Variants of a minibinder against pyridoxamine 5'-phosphate oxidase

Our target was pyridoxamine 5'-phosphate oxidase from Frankiaceae, with this sequence: MSTSTSDAVSADLSLTRNYVRDGKVMQIATLAESGEPVVCNLWYASSFEPDRLLFISRPDRVHCRNIRTDKRVAGAVLTIELDGLGQEVQGVSFAGTARQVPEASAGDLLPIYHQRWPQGSALANVELMRADPDAHRLYEVRVHRWILFDEVNHPDDPRRVIELTPTR

We started from this 73-residue minibinder: GDYGKLTAEEFAQAAREAGKAAEMWDARPDLVALFLYIQTDKREDLSDEEKDLIKRATEEAFGPLIEKRRASQ

Predicted complex (target, then binder):
């Protein structure tokens, strides 16, 4: 009985992570000091356990300034139409917290971004970060909630909320 | 990105792709070009002609972006 419930959560999470792994662009909402939500589109890389979304940006961009004053973010992985992939899954949204990855630890996470987006290795790297404060920095969203919309496996209850337990 | 292992032709193509990425992701084109010049100069195994091939590709990819950015300031 309890294994049945655990299996359903595990299946929802696995499907969510596969969708996120294959996605390319996310919409992310940040909060201005005024409280106004601001949305931008960002090419992202993901990794899991812990679940994170990585992006690169120059630190003086609006969303980066917003993150510095209020780290709460939410968003969605944009659906890119691919034959056979998630055709009846309408998407994944998320909530989490964002931060600029400290330069001292950026070298640990940058390879994840560079593996997904090799052309990004010339744009954001430790050499340029050390050379110029205006150079691209690495940002991390630590996800604490996924919302999967899955009409295929759950036609009667398709909105699946997955709360992530802190692992560290 | 392992610029240390690319042939000169592969490196030149990587510079062109970096130019497209810099425009798409709004990177500082002057900084990206500088990085590529530094990686090129580190290639002690490449001839001066091979390094020139890479540097010309970098200039072609980034020159217009640098000028466009100046004009938009």

The site combined two kinds of surface. A helical stretch of the target, including Ser121, Ala122, Leu123 and Leu128, joined the strand residues Trp43 and Ile56 in a largely nonpolar patch. Nearby target loops carried the positive Arg58 and Arg61 and the negative Asp132 and Asp134. All structures and outcomes here were computational predictions, untested by experiment. Each variant changed the binder as it stood in the working design, meaning the best one so far.

Variant 1. We began with L31Y/R69Q. The binder's Leu31, in helix 2, rested on the target's Leu128 and Asp132, while Arg69, in helix 3, sat near the target's like-charged Arg58. Next to the working design, this variant was predicted to bind worse. It could not be placed reliably on the target, so neither change could be singled out.

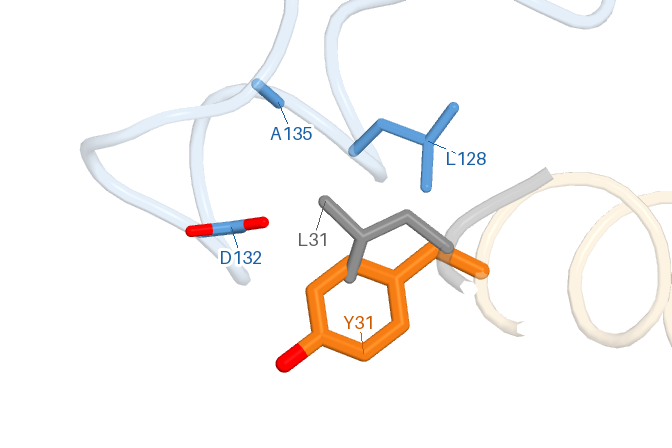
L31Y is shown with the old side chain gray, the new one orange, and target residues Leu128, Asp132 and Ala135 blue. Here and below, any dashes link polar atoms that lie close in one sampled model; the text counts only contacts that most of the models share.

Variant 2. R28A shortened a binder loop arginine that formed salt bridges with the target's Asp132 and Asp134. By the prediction, this was likely a setback. No dependable pose emerged, but losing a charge partner for those aspartates was a plausible cost.

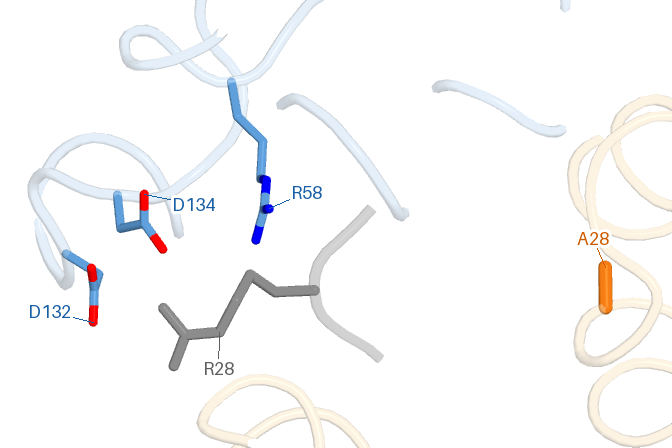
R28A is overlaid on the earlier pose beside target residues Arg58, Asp132 and Asp134.

Variant 3. R28E reversed the charge facing the same two aspartates. Predicted affinity diminished versus the working design. The placement was again uncertain, though a glutamate there would probably be repelled by both.

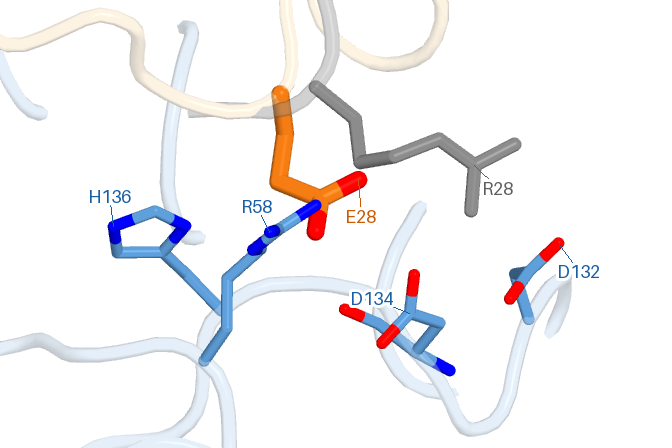
R28E is overlaid on the earlier pose near target residues Arg58, Asp132, Asp134 and His136.

Variant 4. D26S/F35I changed a loop aspartate that paired with the target's Arg61, and a helix 2 phenylalanine that lay across its Ala122, Asn125, Glu127 and Leu128. The modelled grip on the target loosened. Without a trustworthy pose, the cost could have come from the missing charge, the missing ring, or both.

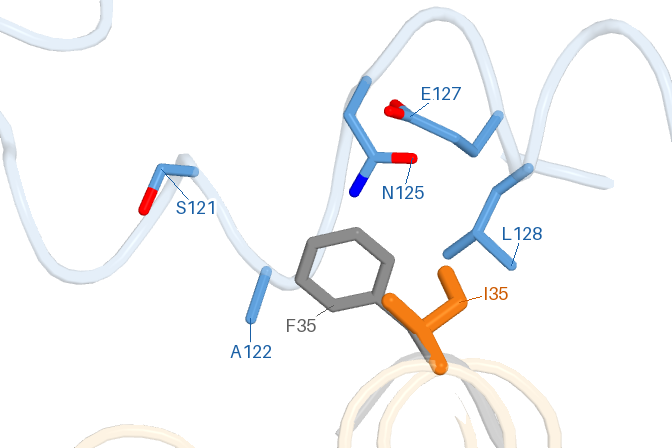
F35I is overlaid on the earlier pose among target residues Ala122, Asn125, Glu127 and Leu128.

Variant 5. V32F/R69E enlarged a helix 2 valine that touched the target's Ala122 and Leu123, and reversed the charge near its Arg58. Computed affinity went down, and the starting sequence remained our working design. Crowding at position 32 was one possibility, but there was no reliable structure to check it against.

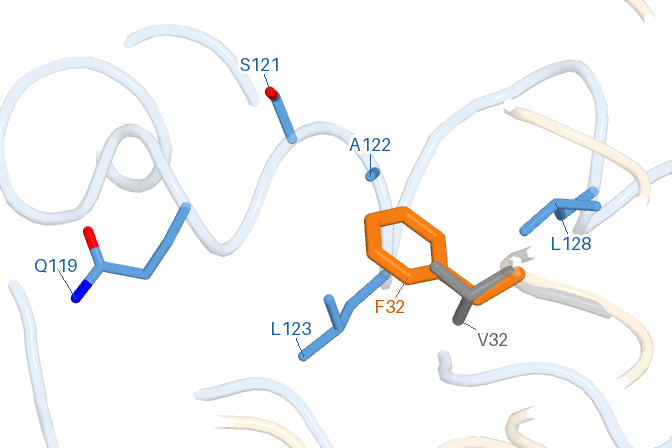
V32F is overlaid on the earlier pose near target residues Ala122, Leu123 and Leu128.

Variant 6. Next came G1M/A14H. The binder's Gly1 made a backbone hydrogen bond to the target's Ser121, and Ala14, in helix 1, had no lasting contact. This variant showed a large gain in predicted affinity and became the working design. Met1 kept the bond and settled against the target's Pro118 and Ser121, while His14 brushed its Pro118, Gln119 and Ala122. The binder's Tyr3 now leaned on Ser121 and hydrogen-bonded to the backbone of Ala122, although Leu31 left the target's Leu128. A better-anchored amino terminus probably helped, but neither change was tested alone.

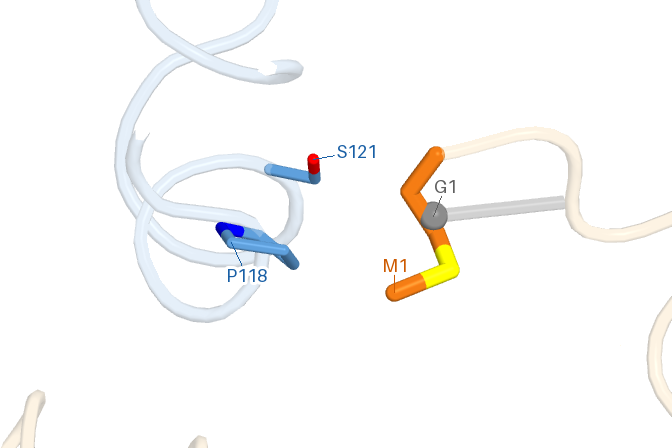
G1M is shown beside target residues Pro118 and Ser121.

Variant 7. Y3R/F35Y replaced that tyrosine on Ser121 and Ala122, and added a hydroxyl to Phe35, which then touched the target's Ala122, Asn125 and Glu127. Next to the working design, it was predicted to bind far worse. Tyr35 kept its neighbours and reached Leu128, but Arg3 found no stable partner. The binder's Met1 also lost its packing against Ser121, and its Trp25 lost a backbone hydrogen bond to the target's His136. This suggested a loosened amino terminus, without clearing Tyr35.

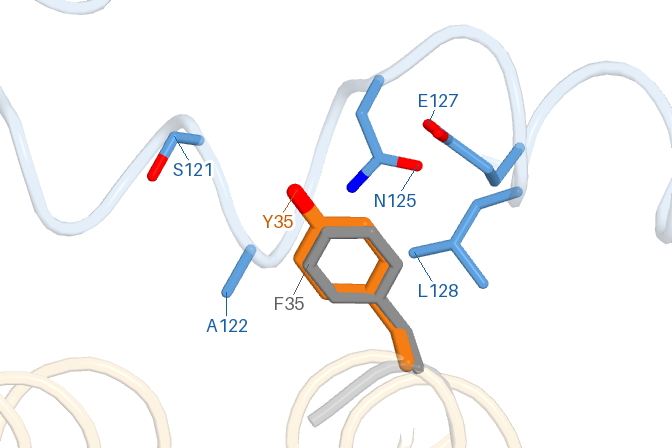
F35Y is shown among target residues Ser121, Ala122, Asn125, Glu127 and Leu128.

Variant 8. F35W, on its own, enlarged the ring lying on the target's Ala122, Asn125 and Glu127. The prediction made it a likely setback, and a large one. Trp35 touched more of the target and hydrogen-bonded to Asn125 and Glu127, and the binder's Asp26 gained a salt bridge to Arg58. Yet Met1 lost its packing against Ser121, and Tyr3 its bond to Ala122. The bigger ring may have made its contacts at the expense of the amino terminus.

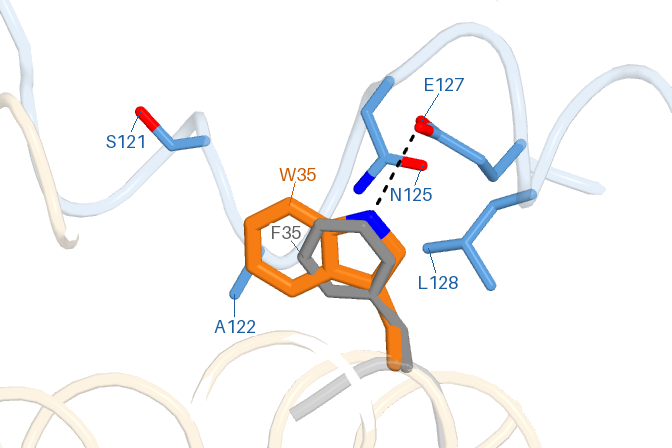
F35W is shown against target residues Ser121, Ala122, Asn125, Glu127 and Leu128.

Variant 9. A22Y/R28K changed a helix 1 alanine that grazed the target's Leu123, and the loop arginine, which in this working design only grazed Asp132. Predicted affinity diminished sharply. Tyr22 made no lasting contact, while Lys28 formed salt bridges with both target aspartates but lay near the positive Arg58. The binder's Ala21 and Ala27 came off Leu123, and its Trp25 came off Trp43. The bulky tyrosine may have disturbed that packing, though the lysine could have contributed.

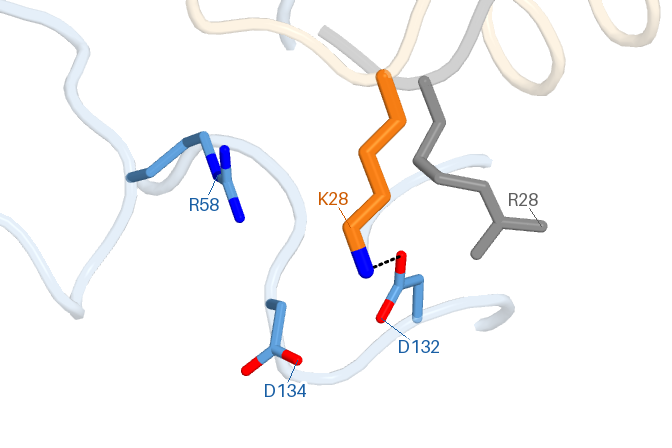
R28K is shown with target residues Arg58, Asp132 and Asp134.

Variant 10. K5E/W25L changed a loop lysine with no regular target partner, and the helix 1 tryptophan that rested on the target's Trp43 and Leu123 and made a backbone bond to His136. The modelled grip tightened, and both changes were carried forward. Leu25 kept that bond and Leu123, trading Trp43 for Ile56, while Glu5 stayed unengaged. The binder's His14, Ala22 and Asp26 also engaged the target's Gln119, Leu123 and Arg58, respectively. The smaller side chain perhaps let helix 1 seat more closely, though the charge change was not tested separately.

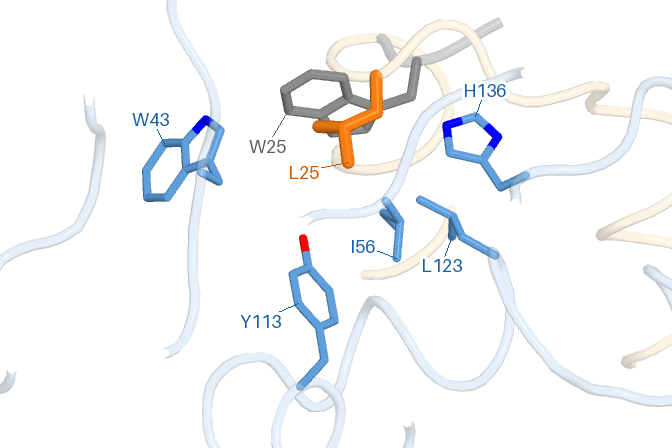
W25L is shown among target residues Trp43, Ile56, Tyr113, Leu123 and His136.

Variant 11. F35W/G63R replaced the phenylalanine on the target's Ala122, Asn125, Glu127 and Leu128, along with a helix 3 glycine that had no firm contact. The variant showed a loss in predicted affinity. Trp35 hydrogen-bonded to Asn125 but left Glu127, and Arg63 found no partner. The binder's His14 came off Gln119, and Tyr3 again lost its bond to Ala122, consistent with tryptophan unsettling nearby contacts.

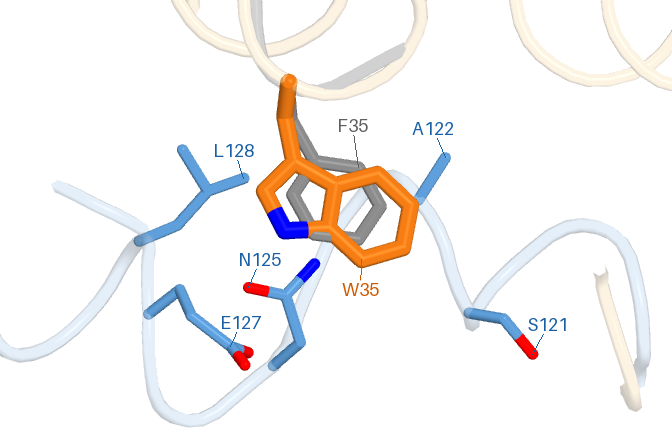
F35W is shown beside target residues Ser121, Ala122, Asn125, Glu127 and Leu128.

Variant 12. Y3F/L31E took the hydroxyl from the tyrosine that engaged the target's Ser121 and Ala122, and put an acid in place of the leucine on its Asp132. Next to the working design, it was expected to bind worse. Phe3 touched both residues but made no hydrogen bond, and Glu31 set a negative charge against Asp132. The binder's Arg28 also came near the target's Arg58. The lost bond or the repulsions could each have explained the result.

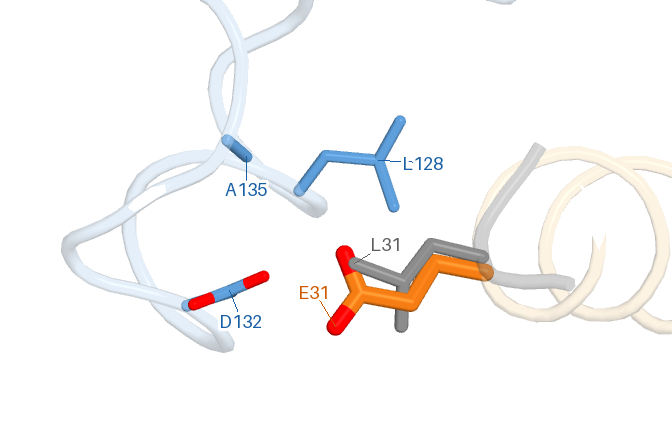
L31E is shown with target residues Leu128, Asp132 and Ala135.

Variant 13. R69Y replaced the helix 3 arginine that sat near the target's Arg58. By the prediction, it was likely an improvement, and it entered the working design. Tyr69 only skimmed Arg58 and Asp134, but the binder's Arg28 now lay against Asp134, and its Leu31 regained Leu128. Relief of charge repulsion seemed a likelier reason than the tyrosine's own contacts. Glutamine and glutamate had also removed this positive charge, but their companion changes may have hidden any benefit.

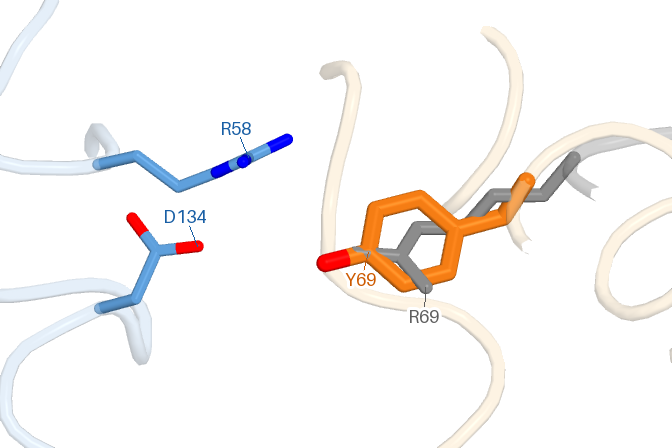
R69Y is shown near target residues Arg58 and Asp134.

Variant 14. G19A/R28P changed a helix 1 glycine with no lasting contact, and the arginine that now lay along the target's Arg58 and bridged Asp132 and Asp134. Predicted affinity diminished greatly. Ala19 remained unengaged, and Pro28 merely brushed Arg58 and Asp132. The binder's Asp26 lost its salt bridge to Arg58, and its Leu31 left Leu128 and Ala135. Proline removed the charge and may also have reshaped the loop, although it was not tested alone.

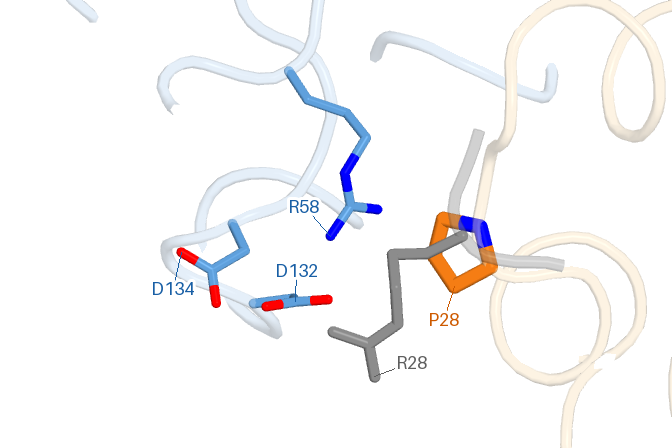
R28P is shown beside target residues Arg58, Asp132 and Asp134.

Variant 15. F35T put a small polar side chain where the ring covered the target's Ala122, Asn125, Glu127 and Leu128. The modelled grip loosened markedly. Thr35 scarcely reached Asn125, and the binder's Arg28 lost its hold on Arg58 and Asp134. Threonine was apparently too small for this patch, just as tryptophan had seemed too large.

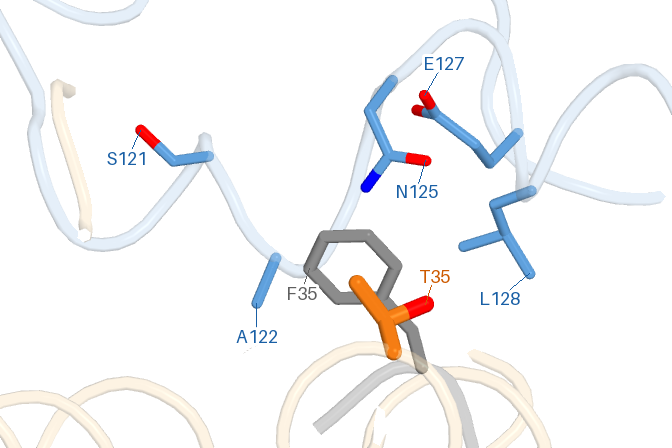
F35T is shown among target residues Ser121, Ala122, Asn125, Glu127 and Leu128.

Variant 16. L36W enlarged a helix 2 leucine that rested on the target's Ala122. Computed affinity went down steeply. No convincing pose was found, so we could only infer that tryptophan lacked room.

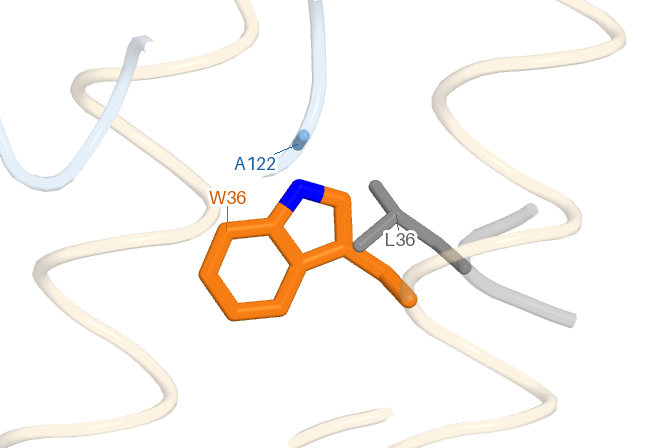
L36W is shown next to target residue Ala122.

Variant 17. E17H/D26Y changed a helix 1 glutamate that grazed the target's Gln119, and the aspartate that bridged its Arg58 and Arg61 and made a backbone hydrogen bond to Arg58. This variant showed a large loss in predicted affinity. Its placement was unresolved, but the loss of those salt bridges seemed the likelier cause.

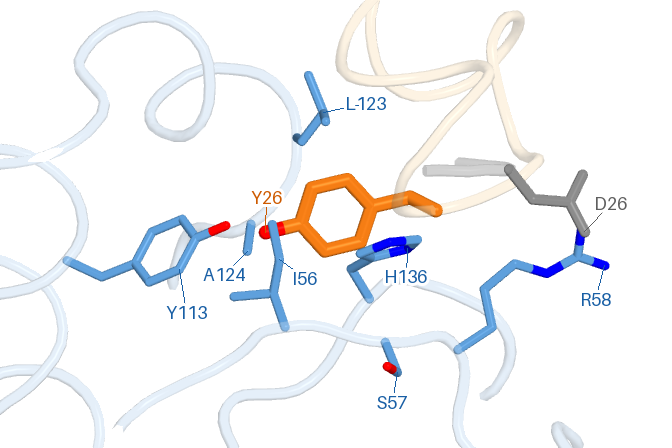
D26Y is overlaid on the earlier pose near target residues Ile56, Arg58, Tyr113, Leu123 and His136.

Variant 18. M24L/V32Q changed a helix 1 methionine that lightly touched the target's Trp43, and the valine on its Ala122 and Leu123. Next to the working design, it was predicted to bind far worse. No reliable pose was available to explain why. Glutamine, like phenylalanine before it, may have overfilled a small nonpolar space, but neither was tried alone.

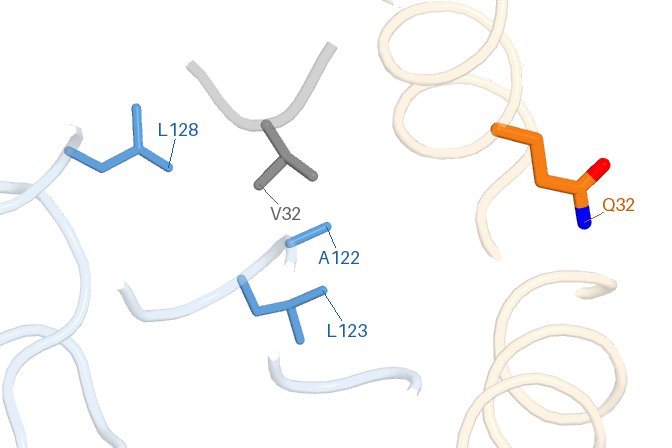
V32Q is overlaid on the earlier pose beside target residues Ala122, Leu123 and Leu128.

The best design overall was variant 13, which carried G1M/K5E/A14H/W25L/R69Y. Its interface was modelled with confidence, and it was predicted to bind far better than the start. Its sequence was: MDYGELTAEEFAQHAREAGKAAEMLDARPDLVALFLYIQTDKREDLSDEEKDLIKRATEEAFGPLIEKYRASQ

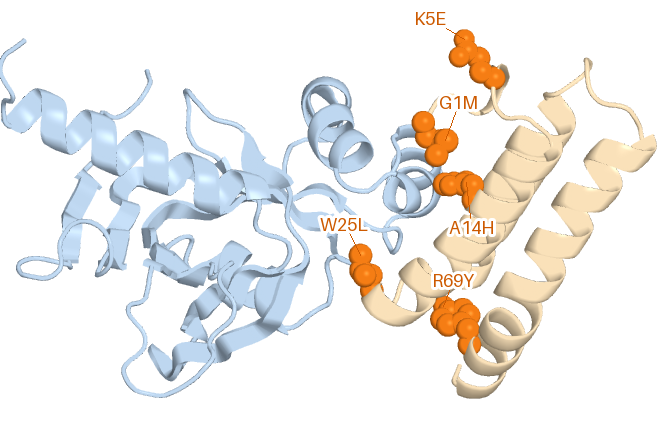
The final complex is shown with the target pale blue, the binder pale orange, and side chains that differ from the start as orange spheres.

So what did this target want from a binder? The predictions favored a close nonpolar fit around the target's Ala122 and Leu123. On the binder, that meant alanines at 21, 22 and 27, leucines at 25 and 36, valine at 32 and phenylalanine at 35, with Leu31 extending the contact to the target's Leu128. They also favored an anchored amino terminus, with Met1 on the target's Pro118 and Ser121, and Tyr3 hydrogen-bonded to the backbone of Ala122.

At the charged loops, they favored Asp26 facing the target's Arg58 and Arg61, Arg28 facing its Asp132 and Asp134, and a neutral tyrosine over arginine at 69. They argued against like charges across the interface, replacing Arg28, resizing Phe35, and adding bulk at 36, and less certainly at 22 and 32. Extra contacts at one position did not raise predicted affinity when the amino-terminal anchor gave way.